Editing a minibinder against an Acidobacteriota abhydrolase domain

The target was Abhydrolase domain-containing 18 from an Acidobacteriota bacterium, possibly just one domain of it. All structures and binding outcomes here were computed, not measured in a lab.

Target sequence: MPPELHRADYIVSANIGRTIQVCGQAVLDTRRTIDWLTTQGYEDIGLLGTSLGSCLAMLTAAHDPRISVAALNHISPYFADVVWDGLSTAHVRQGLDRGIDLELLRQIWLPISPAPYLERMRGKQTLLVYARYDLSFPVTLSKQLVRDFRDQGFDPDVFVLPCGHYSTGKAPFSWIDGFVLIRFLRRAFGL

Starting binder: DEDLELFKRAMELLKELMKKKGDDDEDDDEEGYMLFLQAIASLVLKEAKENGRKIAVFLFKIN

Folding the sequences together gives this model.
């Protein structure tokens, strides 16, 4: 893996407050790394993510003006909905206090969600990808985020894969997704 | 077509990464996709370096 590629893995849990702290720490860690990269002459910074990682990527991009490129897959305006509906995060949902429903969780986790920070994506070249037949992730929320970008006067690249949530990693959809991503990144970085 | 050639190289790299990963975590679909993102980003960054560009990319996974 080249030294210019930085992967960070974080943990989400049913501890609602710790999850907020983890996302905040991820933003701060990234900003500190960009401080260092800037001293090394790096001029262009991109973020990539999928599902919860795409929420974190957008959160991070919204909190640092040095980030100019974002490729976001399985998009949602709300961190809570991704956790609630995700098969890989079912353990988090099951661990929540009995008095917490999706509506309340959405309010509590709004500060770590993409929705409040949309206008901060101004000037950033953005790719938004989602699966048309996604049953694990509400397609209506993905469509909402796309509309919200456009309503701000932004012009993101948008690509809708004709498959389900878990089919995006399988041929032929993985081939299509990969080509779209490469074309976007090369264009966005001026390569 | 330069985009297509880079894509072909990315798919070859992904194949190598998936062999190293094995099938130990059959329920972690996101790790397979993350390796895919890593392969693509790695080759784009290699092209950037060959063209004298200083570009960095961040990937996030939440477990």
């Amino acid at each position: 893996m080249p030294p210019e590629l930085h992967r960070a893995d974080y943990i989400v849990s049913a501890n609602i407050g710790r999850t907020i702290q983890v996302c905040g720490q991820a933003v701060l860690d990234t900003r500190r790394t960009i401080d260092w990269l800037t001293t090394q002459g790096y001029e262009d910074i991109g973020l990539l993510g999928t599902s919860l990682g795409s929420c974190l990527a957008m959160l991070t991009a919204a909190h640092d003006p040095r980030i100019s490129v974002a490729a976001l897959n399985h998009i949602s305006p709300y961190f809570a909905d991704v956790v609630w509906d995700g098969l890989s995060t079912a353990h988090v949902r099951q661990g929540l206090d009995r008095g917490i429903d999706l509506e309340l969780l959405r309010q509590i986790w709004l500060p770590i969600s993409p929705a409040p920070y949309l206008e901060r994506m101004r000037g950033k070249q953005t790719l938004l990808v989602y699966a048309r037949y996604d049953l694990s992730f509400p397609v209506t929320l993905s469509k909402q985020l796309v509309r919200d970008f456009r309503d701000q006067g932004f012009d993101p690249d948008v690509f809708v894969l004709p498959c389900g949530h878990y089919s995006t990693g399988k041929a032929p959809f993985s081939w299509i997704d990969g080509f779209v991503l490469i074309r976007f990144l090369r264009r966005a970085f001026g390569l | 077509d330069e985009d297509l050639e880079l894509f072909k190289r990315a798919m070859e790299l992904l194949k190598e990464l998936m062999k190293k990963k094995g099938d130990d975590d059959e329920d972690d679909d996101e790790e397979g996709y993350m390796l895919f993102l890593q392969a693509i980003a790695s080759l784009v960054l290699k092209e950037a370096k060959e063209n004298g560009r200083k570009i960095a990319v961040f990937l996030f996974k939440i477990n």

The 63-residue binder began as two helices and a strand. Its first helix lay against the target helix running from Trp175 to Arg186, and its second reached across that helix and the neighbouring strands. Its own strand, Lys54 to Asn63, slotted between two target segments, Glu4 to Val12 and Glu43 to Leu48, making backbone hydrogen bonds to both. Each round edited the current lead, the best design at that point. Residues below are the binder's unless marked as the target's.

1. With Asp3 to Glu, Leu6 to Phe, Ile40 to Thr and Leu45 to Ile installed, the binder was predicted to be inferior to the start. Glu3 lost the salt bridge to target Arg186. Thr40, smaller and more polar, kept target Leu181 and Ile182 but left Gly178, plausibly loosening a greasy contact between helices.

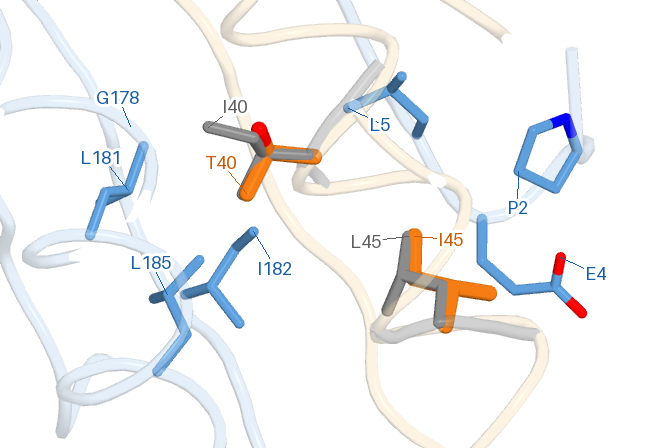
Ile40 to Thr and Leu45 to Ile near target Leu5, Leu181 and Ile182, with old side chains gray, new ones orange and target residues blue. Each close-up shows one of several predicted models, with close polar atoms joined by dashes; some don't hold up in repeat predictions, and the text doesn't count them.

2. With Leu4 to Gln, Gln38 to Ile, Leu45 to Phe and Ile55 to Val, predicted binding weakened. Ile38 could not keep the hydrogen bond to target Arg7. Phe45 reached target Pro2 while Ala41 and Ser42 lost their contacts nearby, so the ring may have displaced the target's N-terminus. Val55 kept the same partners.

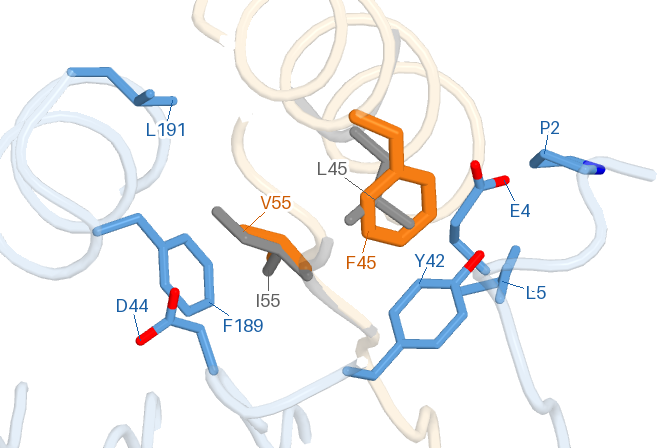
Ile55 to Val and Leu45 to Phe near target Pro2, Leu5, Asp44 and Phe189.

3. The variant with Gln38 to Asn, Glu47 to Thr, Phe58 to Met and Ile62 to Glu probably sank below the current lead in predicted affinity. Thr47 gave up target Arg186 and Leu191, and Met58 touched fewer residues. Glu62 lost target Val12, Leu52, Leu56 and Phe79, a hydrophobic pocket ill suited to a charge.

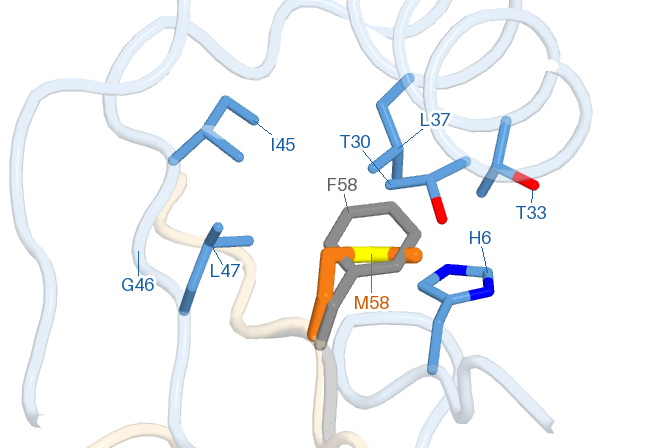
Phe58 to Met among target His6, Thr30, Thr33 and Leu47.

4. Following Asp3 to Gly and Asn63 to Gly, the target was expected to be bound about as well as by the current lead. Gly63 kept the backbone bonds to target Tyr10 and Val12, which need no side chain. Gly3 lost all steady contact, so Asp3's salt bridge looked dispensable.

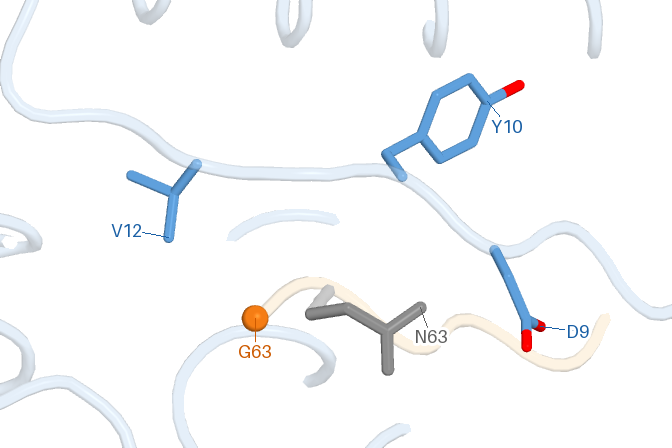
Asn63 to Gly beside target Asp9, Tyr10 and Val12.

5. For Asp29 to Asn, Met34 to Asp, Ile40 to Leu and Leu59 to Val, computed affinity was lower. Asp34 and the shorter Val59 both left target Arg7, as did the unedited Glu31 and Gln38. Leu40 kept its partners, so the loss of contact around that arginine was one possible cause.

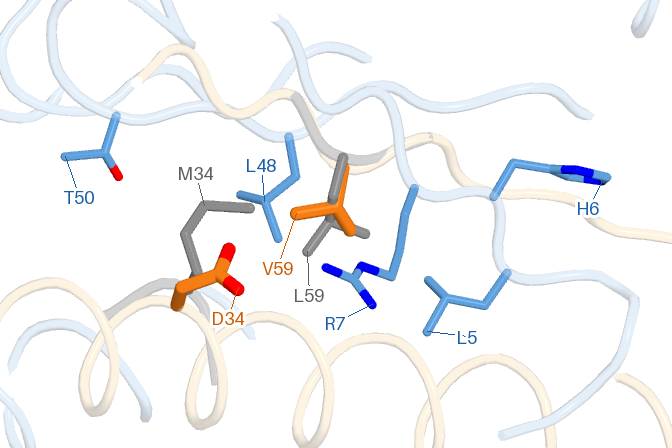
Leu59 to Val and Met34 to Asp near target Leu5, Arg7 and Leu48.

6. The model suggested that Glu30 to Gln, Tyr33 to Glu, Arg53 to Phe and Phe60 to Leu left recognition of the target about unchanged. Glu33 traded hydrogen bonds with target Asn73 and Asp177 for one with Thr50. Phe53 lost the salt bridge to target Asp44 but touched Leu191, and Leu60 covered less surface. Apparently those lost contacts were expendable or offset.

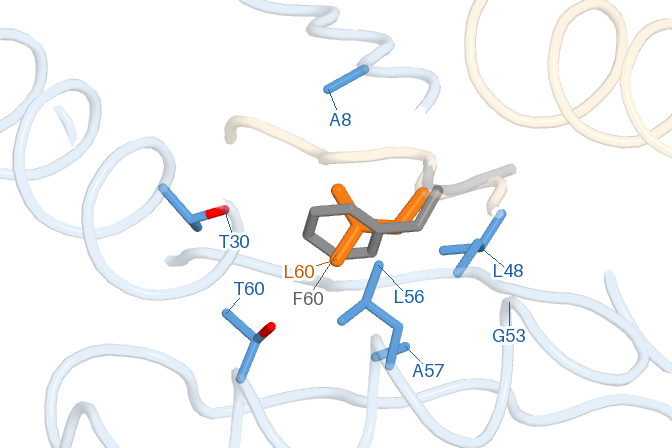
Phe60 to Leu near target Gly53, Leu56 and Ala57.

7. With Gln38 to Trp and Val57 to Ser installed, the binder was predicted to be roughly equivalent. Ser57 kept its backbone bonds but stopped touching target Leu5, Leu48 and Phe189. Trp38 exchanged the hydrogen bond to target Arg7 for contact with Leu5, perhaps compensating.

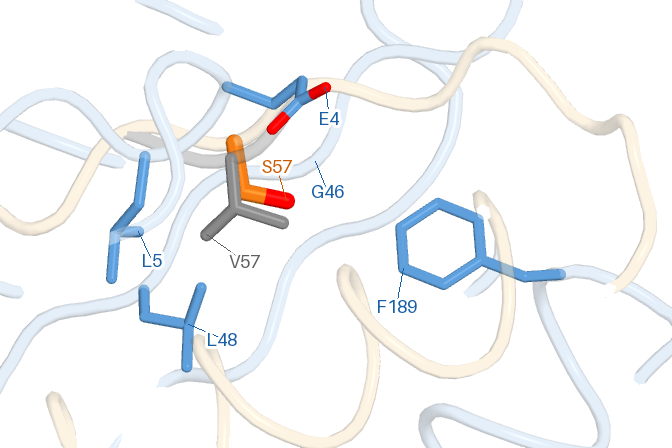
Val57 to Ser near target Leu5, Gly46, Leu48 and Phe189.

8. With Glu47 to Pro, Ala48 to Thr, Lys54 to Glu and Ile55 to Ala, predicted binding weakened sharply. Positions 47 and 48 lost the target's Arg186 and Leu191, and proline may have disrupted the helix. Glu54 lost hydrogen bonds to target Gln40 and Glu43, while Ala55 left target Asp44. An extra acid probably suited this acidic stretch poorly.

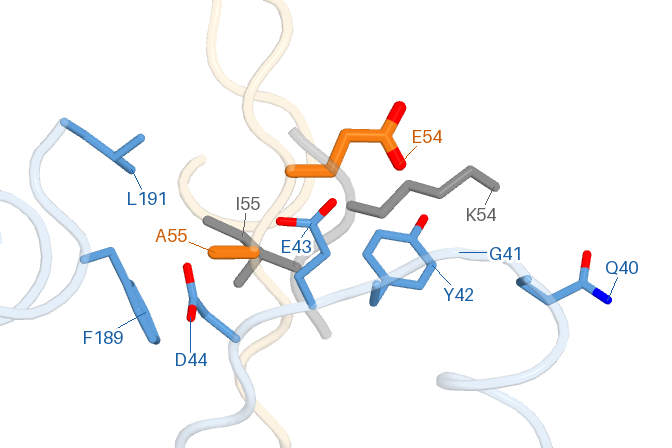
Lys54 to Glu and Ile55 to Ala near target Tyr42, Glu43, Asp44 and Phe189.

9. The variant with Leu4 to Met and Leu6 to Arg probably stayed level with the current lead in predicted affinity. Position 4 still only grazed target Phe179. Arg6 lay against target Ile182 and Arg186 despite the like charge, its long carbon chain presumably standing in for leucine.

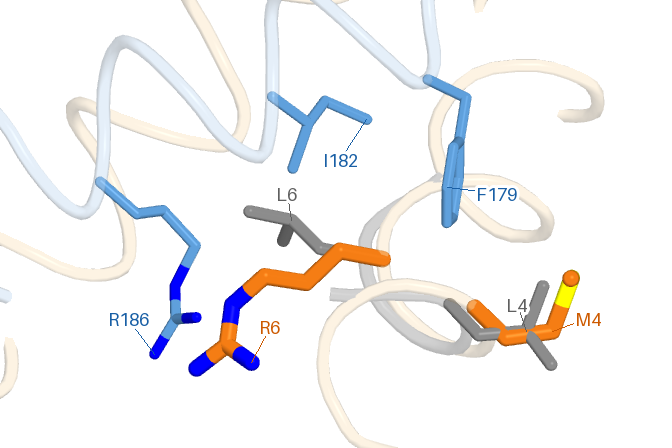
Leu6 to Arg and Leu4 to Met near target Phe179, Ile182 and Arg186.

10. Following Glu30 to Arg and Arg53 to Lys, the target was expected to be bound better, and this became the current lead. Arg30 hydrogen-bonded to target Ser88, which glutamate had only brushed. Lys53 gave up the target's Asp44 salt bridge and Phe189 backbone bond to rest on Leu191. Neither edit was tested alone, and the contacts did not clearly explain the gain.

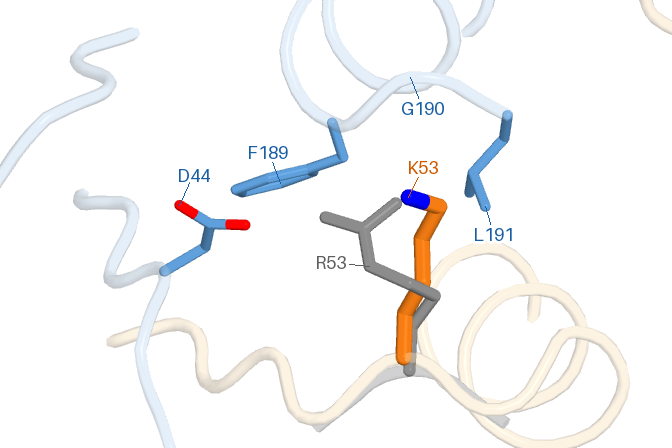
Arg53 to Lys near target Asp44, Phe189 and Leu191.

11. For Phe36 to Tyr, Ile40 to Asn, Val57 to Ser and Lys61 to Ala, computed affinity was far lower. Tyr36 shifted from target Gly178 to Ser174, and Ala61 kept its backbone bonds. Asn40 lost target Leu181 and put an amide on a nonpolar surface. Ser57 again shed its hydrophobic contacts, this time without Trp38 alongside.

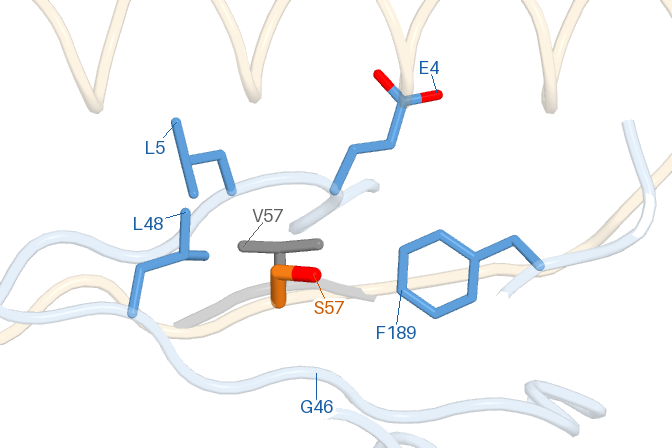
Val57 to Ser beside target Glu4, Leu5, Leu48 and Phe189.

12. The model suggested that Asp3 to Ala, Leu4 to Glu, Tyr33 to Phe and Phe60 to Leu hindered recognition. Lacking a hydroxyl, Phe33 lost the hydrogen bonds to target Asn73 and Asp177. Ala3 lost its salt bridge and Leu60 made fewer contacts. Similar losses had been tolerated in rounds 4 and 6, so the cause was unclear.

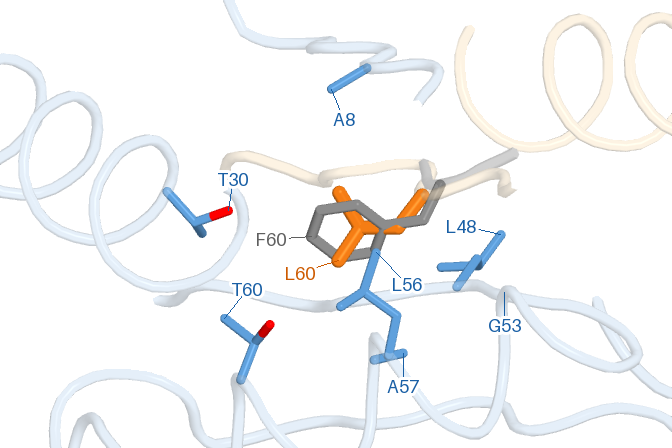
Phe60 to Leu among target Leu48, Gly53, Leu56 and Ala57.

13. With Gln38 to Met, Ile40 to Trp, Lys49 to Asn and Lys61 to Tyr installed, the binder was predicted to be much inferior. Trp40 touched the same target residues as isoleucine, but Phe7 lost target Ile182, hinting at crowding between the helices. Met38 could not hydrogen-bond to target Arg7, while Tyr61 kept the strand pairing.

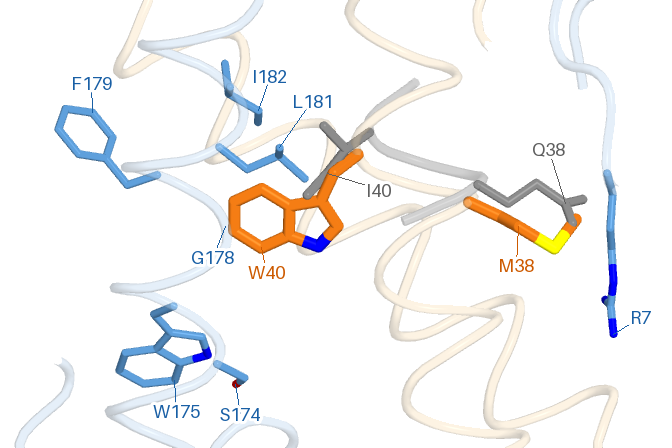
Ile40 to Trp and Gln38 to Met near target Arg7, Gly178, Leu181 and Ile182.

14. With Phe36 to Lys, Leu37 to Ile, Ile55 to Val and Phe60 to Thr, predicted binding improved, and all four joined the current lead. Lys36 replaced a ring against target Gly178 with hydrogen bonds to Ser174 and a salt bridge to Asp177, while Tyr33 lost its hydrogen bonds. Ile37 settled onto target Leu48 and Leu181, which leucine had only skimmed in the previous lead. Val55 and the less extensively packed Thr60 both have the branched shape that strands favor. Any of these could have contributed.

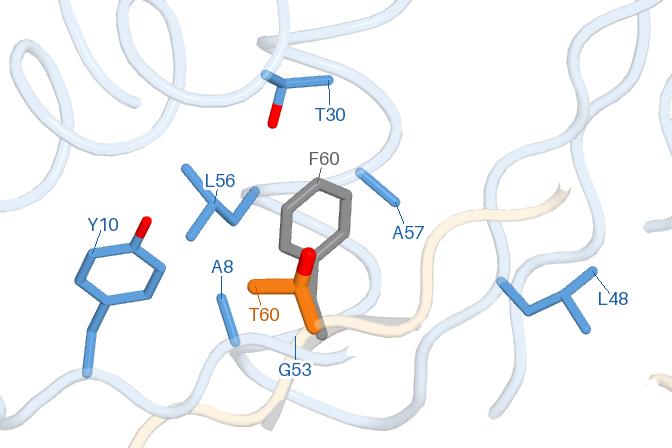
Phe60 to Thr near target Tyr10, Leu48 and Leu56.

15. The variant with Glu47 to Asp and Phe58 to Ile probably fell below the current lead in predicted affinity. The shorter Asp47 kept the salt bridge to target Arg186 but no longer packed against it or Leu191. Ile58 lost target His6, Leu37 and Ile45. Either reduction in packing might have been responsible.

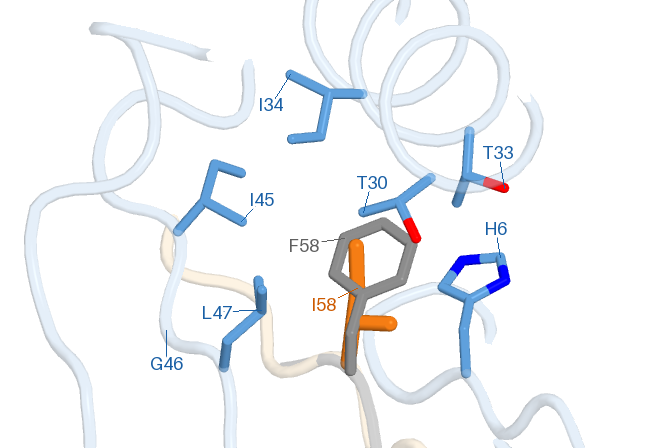
Phe58 to Ile among target His6, Thr30, Ile34 and Ile45.

16. Following Leu4 to Ile, Leu45 to Phe, Leu59 to Phe and Ile62 to Phe, the target was expected to be bound far worse. Phe62 added target partners including Val22 and Cys23, and Phe45 added Pro2. However, Phe59 lost target Leu5 and Arg7, and Ile37 left target Leu181. The three rings may have been too bulky together.

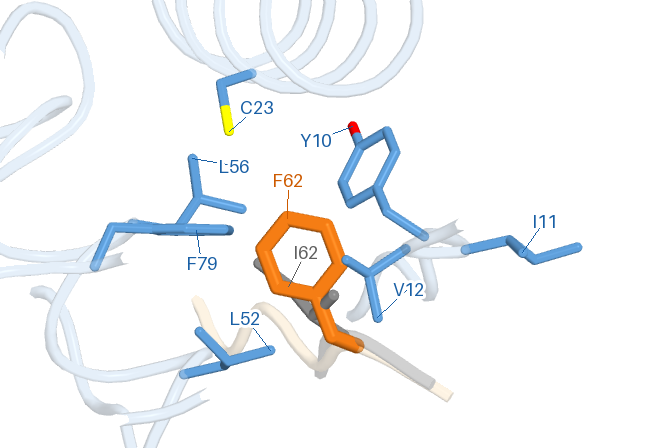
Ile62 to Phe among target Val12, Cys23, Leu52 and Phe79.

17. For Glu2 to Asp, Asp3 to Asn, Arg30 to Leu and Phe58 to Val, computed affinity was similar, so the current lead stayed. Asp2 kept a salt bridge to target Arg186, and Asn3 hydrogen-bonded to it. Arg30 had by then been only grazing target Ser88. Val58 shed much of the ring's packing, which suggested that the edits at position 47 mattered more in rounds 3 and 15.

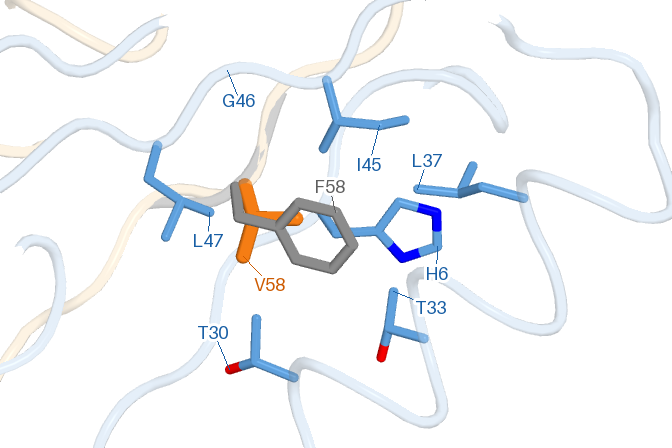
Phe58 to Val near target His6, Leu37 and Leu47.

18. The model suggested that Leu4 to Tyr, Ile37 to Trp, Lys54 to Asn and Asn63 to Val greatly hindered recognition. Trp37 touched more of the target and hydrogen-bonded to its Asp177, but may have crowded Lys36, which lost a hydrogen bond to target Ser174. Asn54 left target Gln40 and Gly41, and Val63 lost the backbone pairing that glycine had preserved.

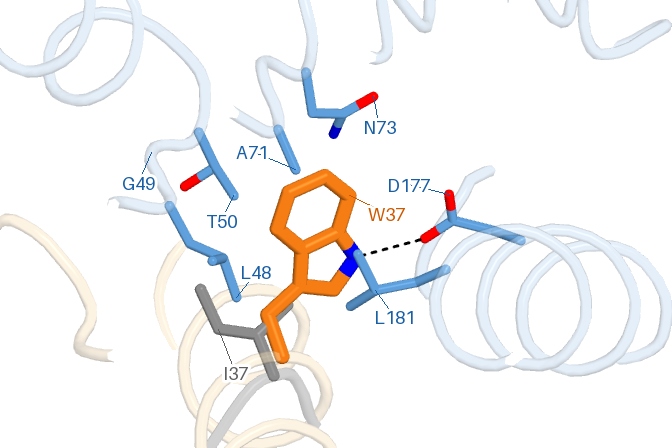
Ile37 to Trp near target Leu48, Asn73, Asp177 and Leu181.

The best design overall came from round 14. It carried Arg30, Lys36, Ile37, Lys53, Val55 and Thr60, and was predicted to bind better than the start, with a confidently modelled interface.

Final binder: DEDLELFKRAMELLKELMKKKGDDDEDDDREGYMLKIQAIASLVLKEAKENGKKVAVFLTKIN

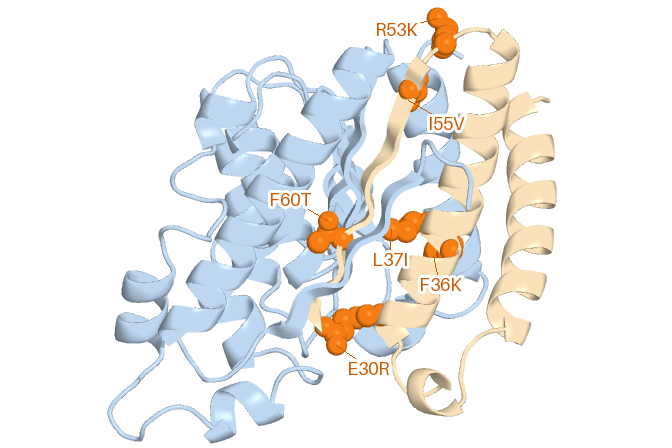
The final complex, with the target pale blue, the binder pale orange and side chains that differ from the start as orange spheres.

The predictions favor a binder whose strand stays paired with the target from position 54 to 63, with medium aliphatic side chains in the hydrophobic sites. That means Leu59 against target Leu5 and Leu48, Ile62 in the target's Leu52, Leu56 and Phe79 pocket, Ile37 and Ile40 against target Leu181, and Leu45 by the target's N-terminus. They also favor Lys36 facing target Ser174 and Asp177, Glu47 reaching target Arg186 and Leu191, and Lys54 beside target Gln40 to Glu43. Positions 3, 6, 58 and 60 accepted quite different side chains in at least some combinations.

The predictions argue against large rings at 37, 40, 45, 59 and 62, polar residues at 40 and 62, and replacing Glu47 or Lys54. Since edits always came in groups, these preferences are inferences, but extra contacts from a bigger side chain were repeatedly a poor guide to predicted binding.